A minibinder against a DinB family protein

The binder covered a surface of the DinB family protein where helices, loops and short strands met, presenting exposed hydrophobic side chains among polar and charged ones. All structures and effects described here were computed predictions, judged at the binding interface, and none was measured.

Target sequence: MEQFNHISDELRRLIVNWEQKLKGLSEEVITKNKNSQFRNIKQIVGHMVDSASNNTHRVIHLQYQKSPINFPDYANLGINDKWLAIQNYNQKDWQELVQLWKHANLHFCHVIENIDPSKLRNIWIAATRQEISLKAMIEDFPRHFKLHLNEIDELIKVD

Starting 85-residue minibinder: RPLTAEEQFRRAARNADGVYPDGKVLVRLTAELIEALRAAGIIDEELEIVEQEPNPYIPGVSNVVLRPRSGVAERFKDEARYDWQ

Predicted complex (target, then binder):
């Protein structure tokens, strides 16, 4: 429980602060400008929903399945384009998407606050062929979360 | 102001869509950006295009597989942070 509280505390703080910022963005701001991967803010937030959802499932699987595990990719080698197209985030109501983003990430926080410590060394194999432990994936989640928040911040400031 | 070709590439490299086991990377580029990167000496001199296909979801954008030349691979790893997420 206490092992990842500093991570979940940081994520919860960021979620509270950024919910308010995201809620206030206009439809023009969230759709007009695109990052270097051709994603607008709406699509970046949608990807963060997919990240929270996929990583929650990975955390769960790593605690009961035999290690090492292979997971379906959602984010690499063209797969994220397919996910964004199927998820169709650009057609989703913005306020509903922000709430989905909030609650998906809060649920990830909930799950990591009660990890079986005997499972922390269980590993999965990423698309890069790297072996990633349950501990390492949880510890890395804030970096990825903040990377996308920084992308959003940059797209807001383009004007 | 719009990003320069180098700035656009550095951001694309940091958010590369994936890295193959042999060190090649997949990125999304427009024809305009490919030409700008050639003019800057980044494409062909540092990175070789080994595949290029239209992106089926983003009009005007290609999926481009780049191979770093020798000596560039180490610097490119530092900038193209893998996201194993």
């Amino acid at each position: 429980m206490e092992q990842f509280n500093h991570i979940s505390d940081e994520l919860r703080r960021l979620i509270v602060n950024w919910e308010q910022k995201l809620k206030g963005l206009s439809e023009e701001v969230i759709t007009k400008n695109k990052n270097s991967q051709f994603r607008n803010i709406k699509q970046i937030v949608g990807h963060m929903v997919d990240s929270a959802s996929n990583n929650t499932h990975r955390v769960i699987h790593l605690q009961y399945q035999k290690s090492p595990i292979n997971f379906p990719d959602y984010a690499n080698l063209g797969i994220n384009d397919k996910w964004l197209a199927i998820q169709n985030y650009n057609q989703k109501d913005w306020q509903e998407l922000v709430q989905l983003w909030k609650h998906a990430n809060l649920h990830f926080c909930h799950v990591i606050e009660n990890i079986d410590p005997s499972k922390l060394r269980n590993i999965w194999i990423a698309a890069t062929r790297q072996e990633i432990s349950l501990k390492a994936m949880i510890e890395d989640f804030p970096r990825h979360f903040k990377l996308h928040l920084n992308e959003i911040d940059e797209l807001i400031k383009v004007d | 102001r719009p990003l320069t070709a180098e700035e656009q590439f550095r951001r694309a490299a940091r958010n590369a869509d994936g890295v193959y086991p042999d060190g090649k990377v997949l990125v999304r580029l427009t024809a305009e950006l490919i030409e700008a990167l050639r003019a800057a000496g980044i494409i062909d001199e540092e990175l070789e295009i080994v595949e290029q296909e239209p992106n089926p979801y983003i009009p005007g954008v290609s999926n481009v597989v780049l191979r770093p030349r020798s000596g560039v691979a180490e610097r490119f790893k530092d900038e193209a942070r893998y996201d194993w997420q």

Each step mutated the parent, the best design so far. In the first, Gly18Ala and Arg28Lys boosted predicted binding and were kept. Lys28 preserved the arginine's salt bridge to target Asp81 and its packing against Phe38, but traded hydrogen bonds to Gln37 and Asn80 for packing against Gln37. Ala18 only grazed the target, and neither mutation could be credited alone.

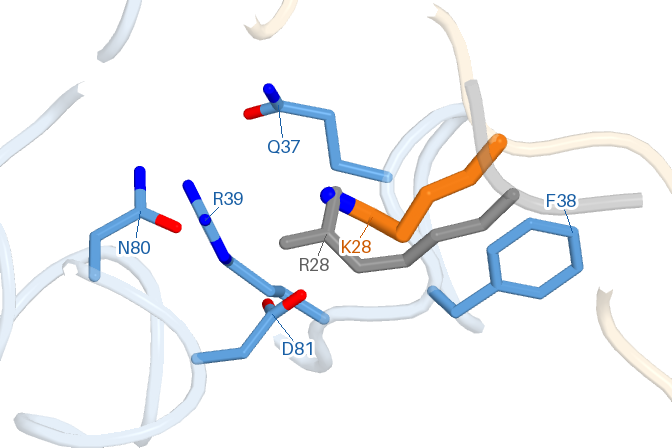
Arg28Lys, with the old side chain gray, the new one orange, and target Gln37, Phe38, Asn80 and Asp81 blue. In every panel, a dashed line is a polar contact in that particular model; some don't hold up in repeat predictions, and the text doesn't count them.

The predicted effect of Asn15Gly with Asn55Tyr was a large reduction in binding. The parent's asparagines had hydrogen-bonded to target Gln37 and Asp81, respectively. Losing those bonds may have mattered, but the mutant could not be placed reliably on the target.

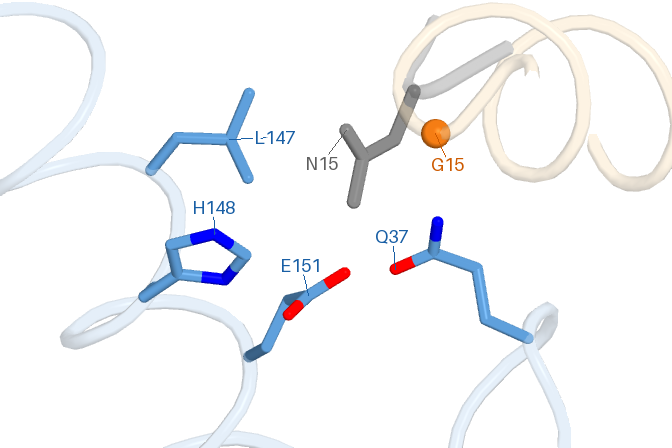
Asn15Gly with target Gln37, Leu147 and Glu151.

Tyr82Pro was evaluated next, helped modelled binding and was retained. The tyrosine had lain against target Asn76 and Thr128, whereas proline merely brushed Arg143. Binder Ala18 settled against target Leu77, and binder Asp83 lost its salt bridge to Arg143. Proline restricts the backbone and may have favored a better path for the binder's tail.

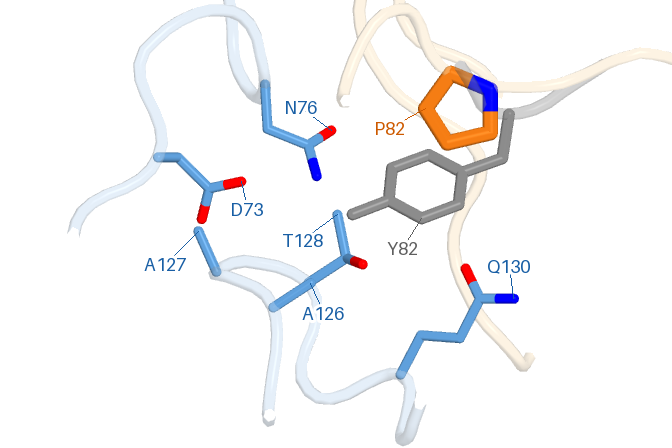
Tyr82Pro with target Asn76 and Thr128.

Predicted affinity was essentially unaltered by Lys24Arg, Asn63Phe and Asp78Glu, so the parent stood. Of these positions only 63 gained a steady contact, resting its new ring on target Gly78. Elsewhere, added packing by binder Lys28 may have been offset by hydrogen bonds lost from binder Gln85.

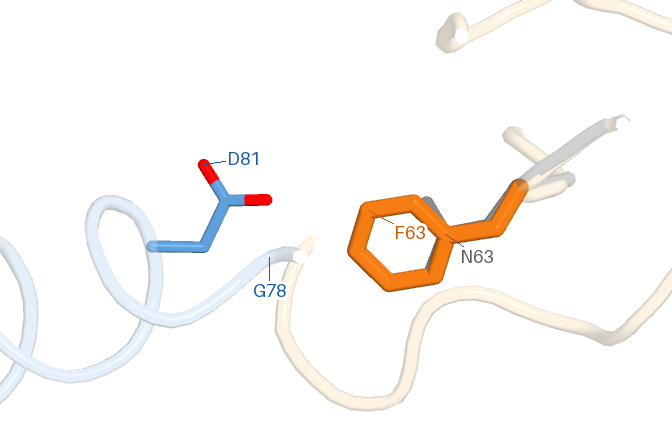
Asn63Phe with target Gly78 and Asp81.

With Asp83Asn, the design was predicted to bind much as before, and the mutation was dropped. In the parent, the aspartate paired with target Arg39 and hydrogen-bonded to His47 and His144, while asparagine made only glancing contacts. Those bonds may have barely repaid the cost of stripping water from a charge.

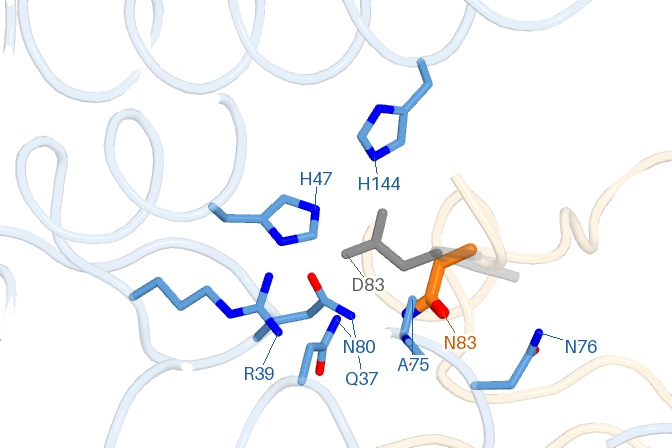
Asp83Asn with target Arg39, His47 and His144.

Together, Asn15Phe, Val61Arg and Gln85Leu reduced predicted binding. Phe15 spread onto target His148 and Glu151 but gave up a side-chain hydrogen bond to Gln37, while Arg61 touched Phe38 as valine had. Leu85 could not reproduce the glutamine's side-chain bonds to target Asn55, Asp140 and the Met137 backbone. Hydrophobic bulk seemed a poor replacement for these amides.

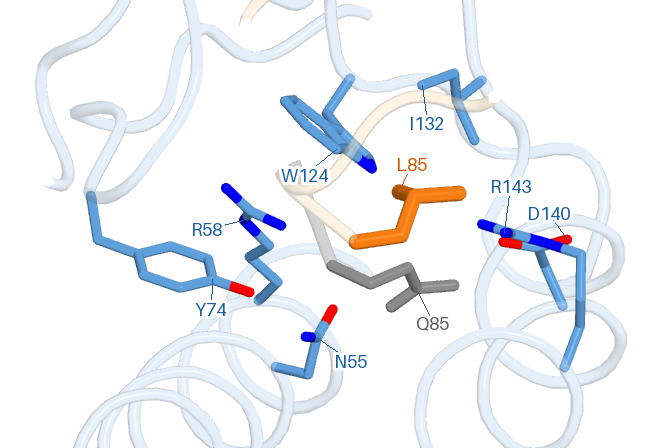
Gln85Leu with target Asn55, Tyr74 and Asp140.

Judged against the parent, the effect of Asp17Leu, Tyr57Arg and Gln85Asn was a steep fall in computed binding. No dependable complex emerged to explain it. Asp17 had bonded backbone to backbone with target Leu77, and Tyr57 had covered Asp81, Lys82 and Ala85. Arginine may have repelled that lysine, and the shorter amide at binder position 85 may have missed the glutamine's partners.

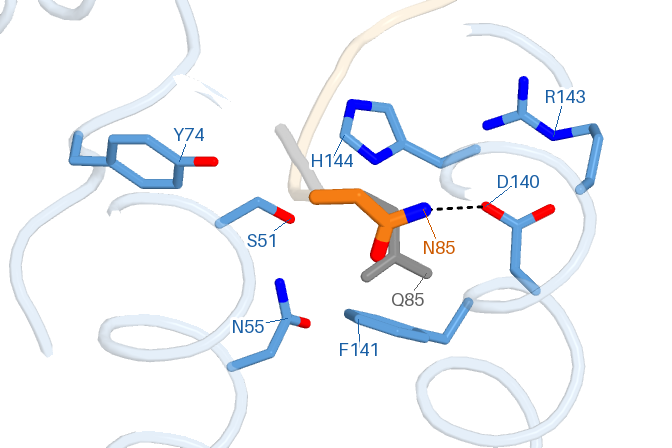
Gln85Asn with target Ser51, Asn55 and Asp140.

When Asn63Phe was evaluated with Val72Ala, the pair neither helped nor hurt predicted binding appreciably and was set aside. Phe63 again reached target Gly78, and binder position 72 had no lasting contact before or after. The ring's contact appeared to be worth little.

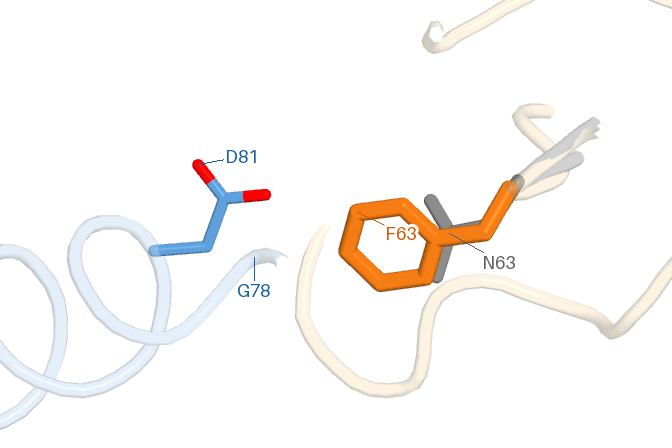
Asn63Phe beside target Gly78 and Asp81.

Expected affinity was compromised by Asp17His, Tyr57Met and Gln85Tyr. His17 kept the backbone bond to target Leu77, but Met57 no longer reached Ala85. Tyr85 found target Gln130 and Ile132 while surrendering the glutamine's side-chain hydrogen bonds. This again suggested a preference for glutamine, without isolating it.

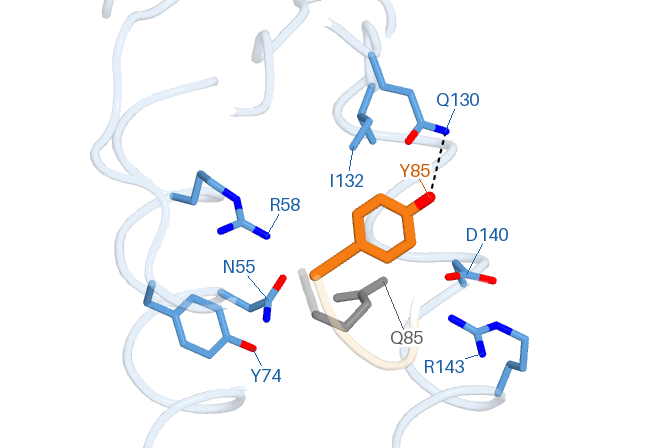
Gln85Tyr with target Asn55, Gln130, Ile132 and Asp140.

Arg11Tyr, Asp17Ser and Val61Met made the design bind far worse in the prediction, leaving no trustworthy bound structure. In the parent, Arg11 formed a salt bridge with target Glu154, Asp17 bonded to the Leu77 backbone, and Val61 leaned on Phe38. Neutral tyrosine could not sustain the ion pair, which was one plausible cause.

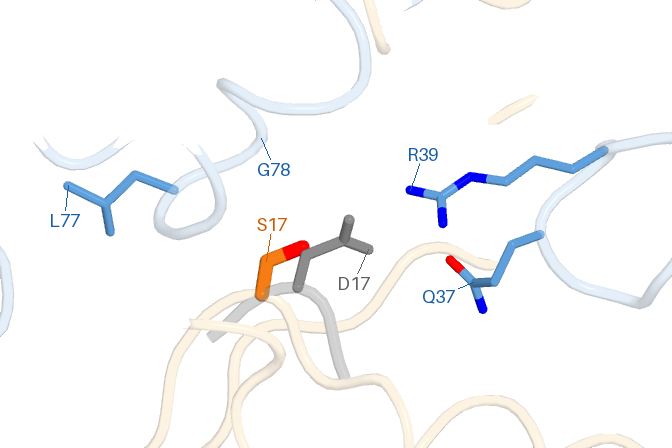
Asp17Ser with target Gln37, Arg39, Leu77 and Gly78.

What Ala13Leu, Tyr57Asp and Asn63Phe did was strengthen predicted binding, and all three entered the parent. Asp57 retained the tyrosine's packing against target Asp81, Lys82 and Ala85 and added a salt bridge to Lys82. Leu13 made no steady contact, and Phe63 met target Gly78 as it had in the neutral steps. The new charge pair was therefore the likeliest contributor, although it was not tested alone.

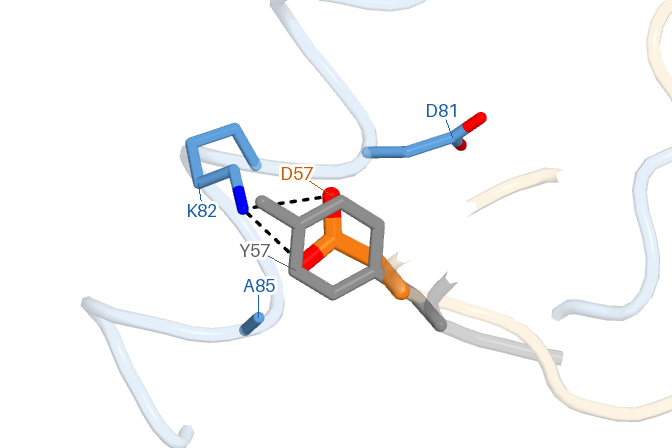
Tyr57Asp with target Asp81, Lys82 and Ala85.

The effect of Ala18Ser and Pro82Gly on modelled binding was roughly neutral, and neither was kept. Where alanine had hardly touched, Ser18 pressed against target Asn76 and hydrogen-bonded to the Leu77 backbone, but binder Asp17 lost its own backbone pairing there, perhaps an even exchange. Gly82, like proline, only skimmed target Arg143, hinting that rigidity was not essential.

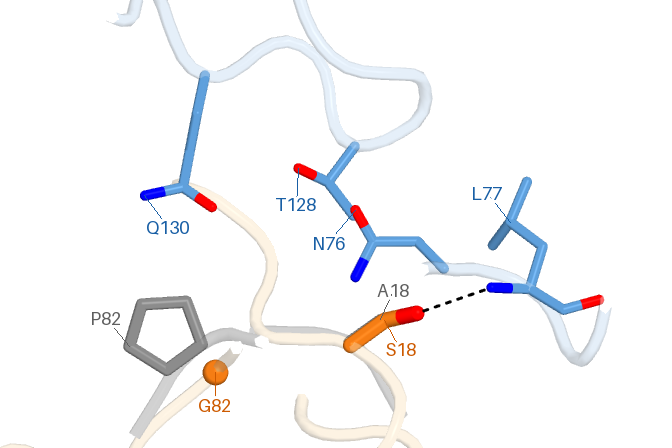
Ala18Ser and Pro82Gly with target Asn76, Leu77, Thr128 and Gln130.

Evaluated alone, Asp17Ser helped predicted binding and was carried forward. Serine kept the backbone bond to target Leu77 and removed a negative charge near Asp81, probably relieving repulsion. Binder Trp84 also gained packing against target Ala126 and Gln130. The earlier loss involving this mutation thus more likely arose from its companions or from the different parent.

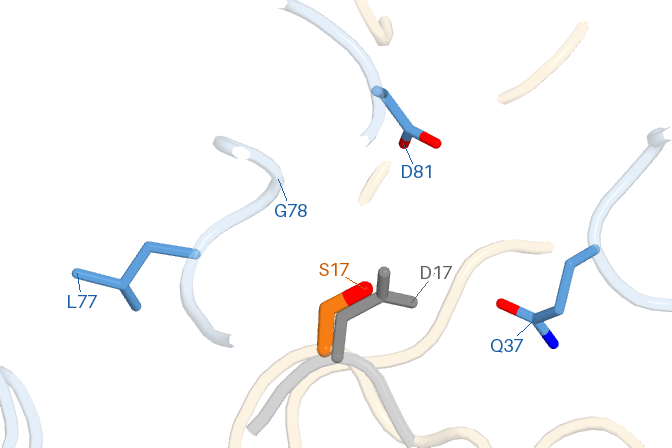
Asp17Ser with target Leu77, Gly78 and Asp81.

Computed affinity was severely compromised by Thr30Met, Ile58Asp and Asp83Leu. Thr30 and Ile58 had both rested on target Phe38, while Asp83 now lay against Ala75 with a backbone bond to Asn76. A carboxylate beside the phenyl ring was probably unfavorable, but without a credible model of the complex the cause remained uncertain.

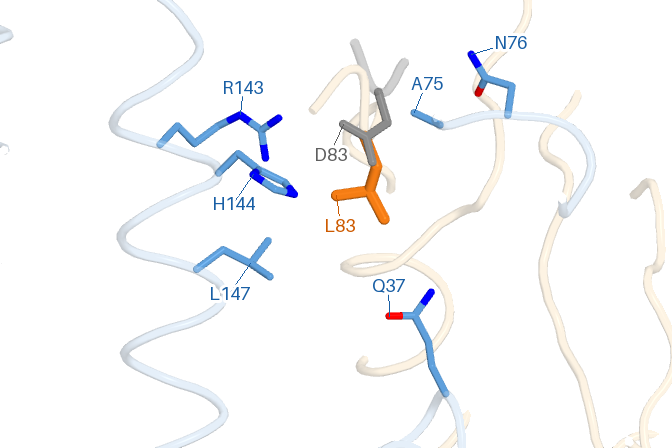
Asp83Leu with target Ala75, Asn76 and His144.

Ala18Thr and Arg81His gave a design predicted to bind better, and both were kept. Thr18 turned the alanine's faint contacts into packing against target Asn76 and Leu77 and a hydrogen bond to the Leu77 backbone, although binder Ser17 lost its bond there. His81 gave up the arginine's salt bridge to target Asp140 but hydrogen-bonded to Arg143, which had previously faced a like charge. Threonine's methyl group, histidine's largely neutral ring, or both could have accounted for the gain.

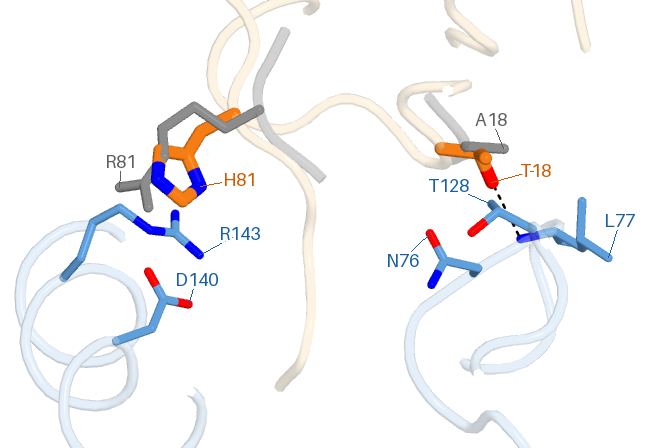
Ala18Thr and Arg81His with target Asn76, Leu77, Asp140 and Arg143.

This design was the best overall, with a confidently modelled interface and far better predicted binding than the start. It carried Ala13Leu, Asp17Ser, Gly18Thr, Arg28Lys, Tyr57Asp, Asn63Phe, Arg81His and Tyr82Pro.

Final sequence: RPLTAEEQFRRALRNASTVYPDGKVLVKLTAELIEALRAAGIIDEELEIVEQEPNPDIPGVSFVVLRPRSGVAERFKDEAHPDWQ

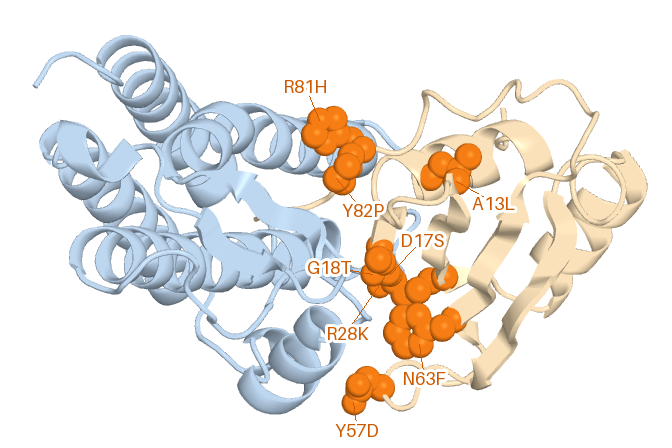
The final complex, with the target pale blue, the binder pale orange and side chains differing from the start as orange spheres.

The predictions favored a binder that covered the target's exposed hydrophobic residues with largely nonpolar groups: Thr30, Ile58 and Val61 on target Phe38, Thr18 and Leu26 on Leu77, and the unvaried Trp84 on Trp124 and Ile132. Around these they favored complementary charges, with binder Arg11, Lys28 and Asp57 facing target Glu154, Asp81 and Lys82, and hydrogen-bonding amides at binder positions 15, 55 and 85. A small neutral residue suited binder position 17, and histidine appeared to suit 81.

The clearest thing to avoid was an acid at binder position 17, close to target Asp81. On the weaker evidence of combined mutations, the predictions also disfavored replacing those amides, removing the charge of Arg11, or putting an acid against target Phe38.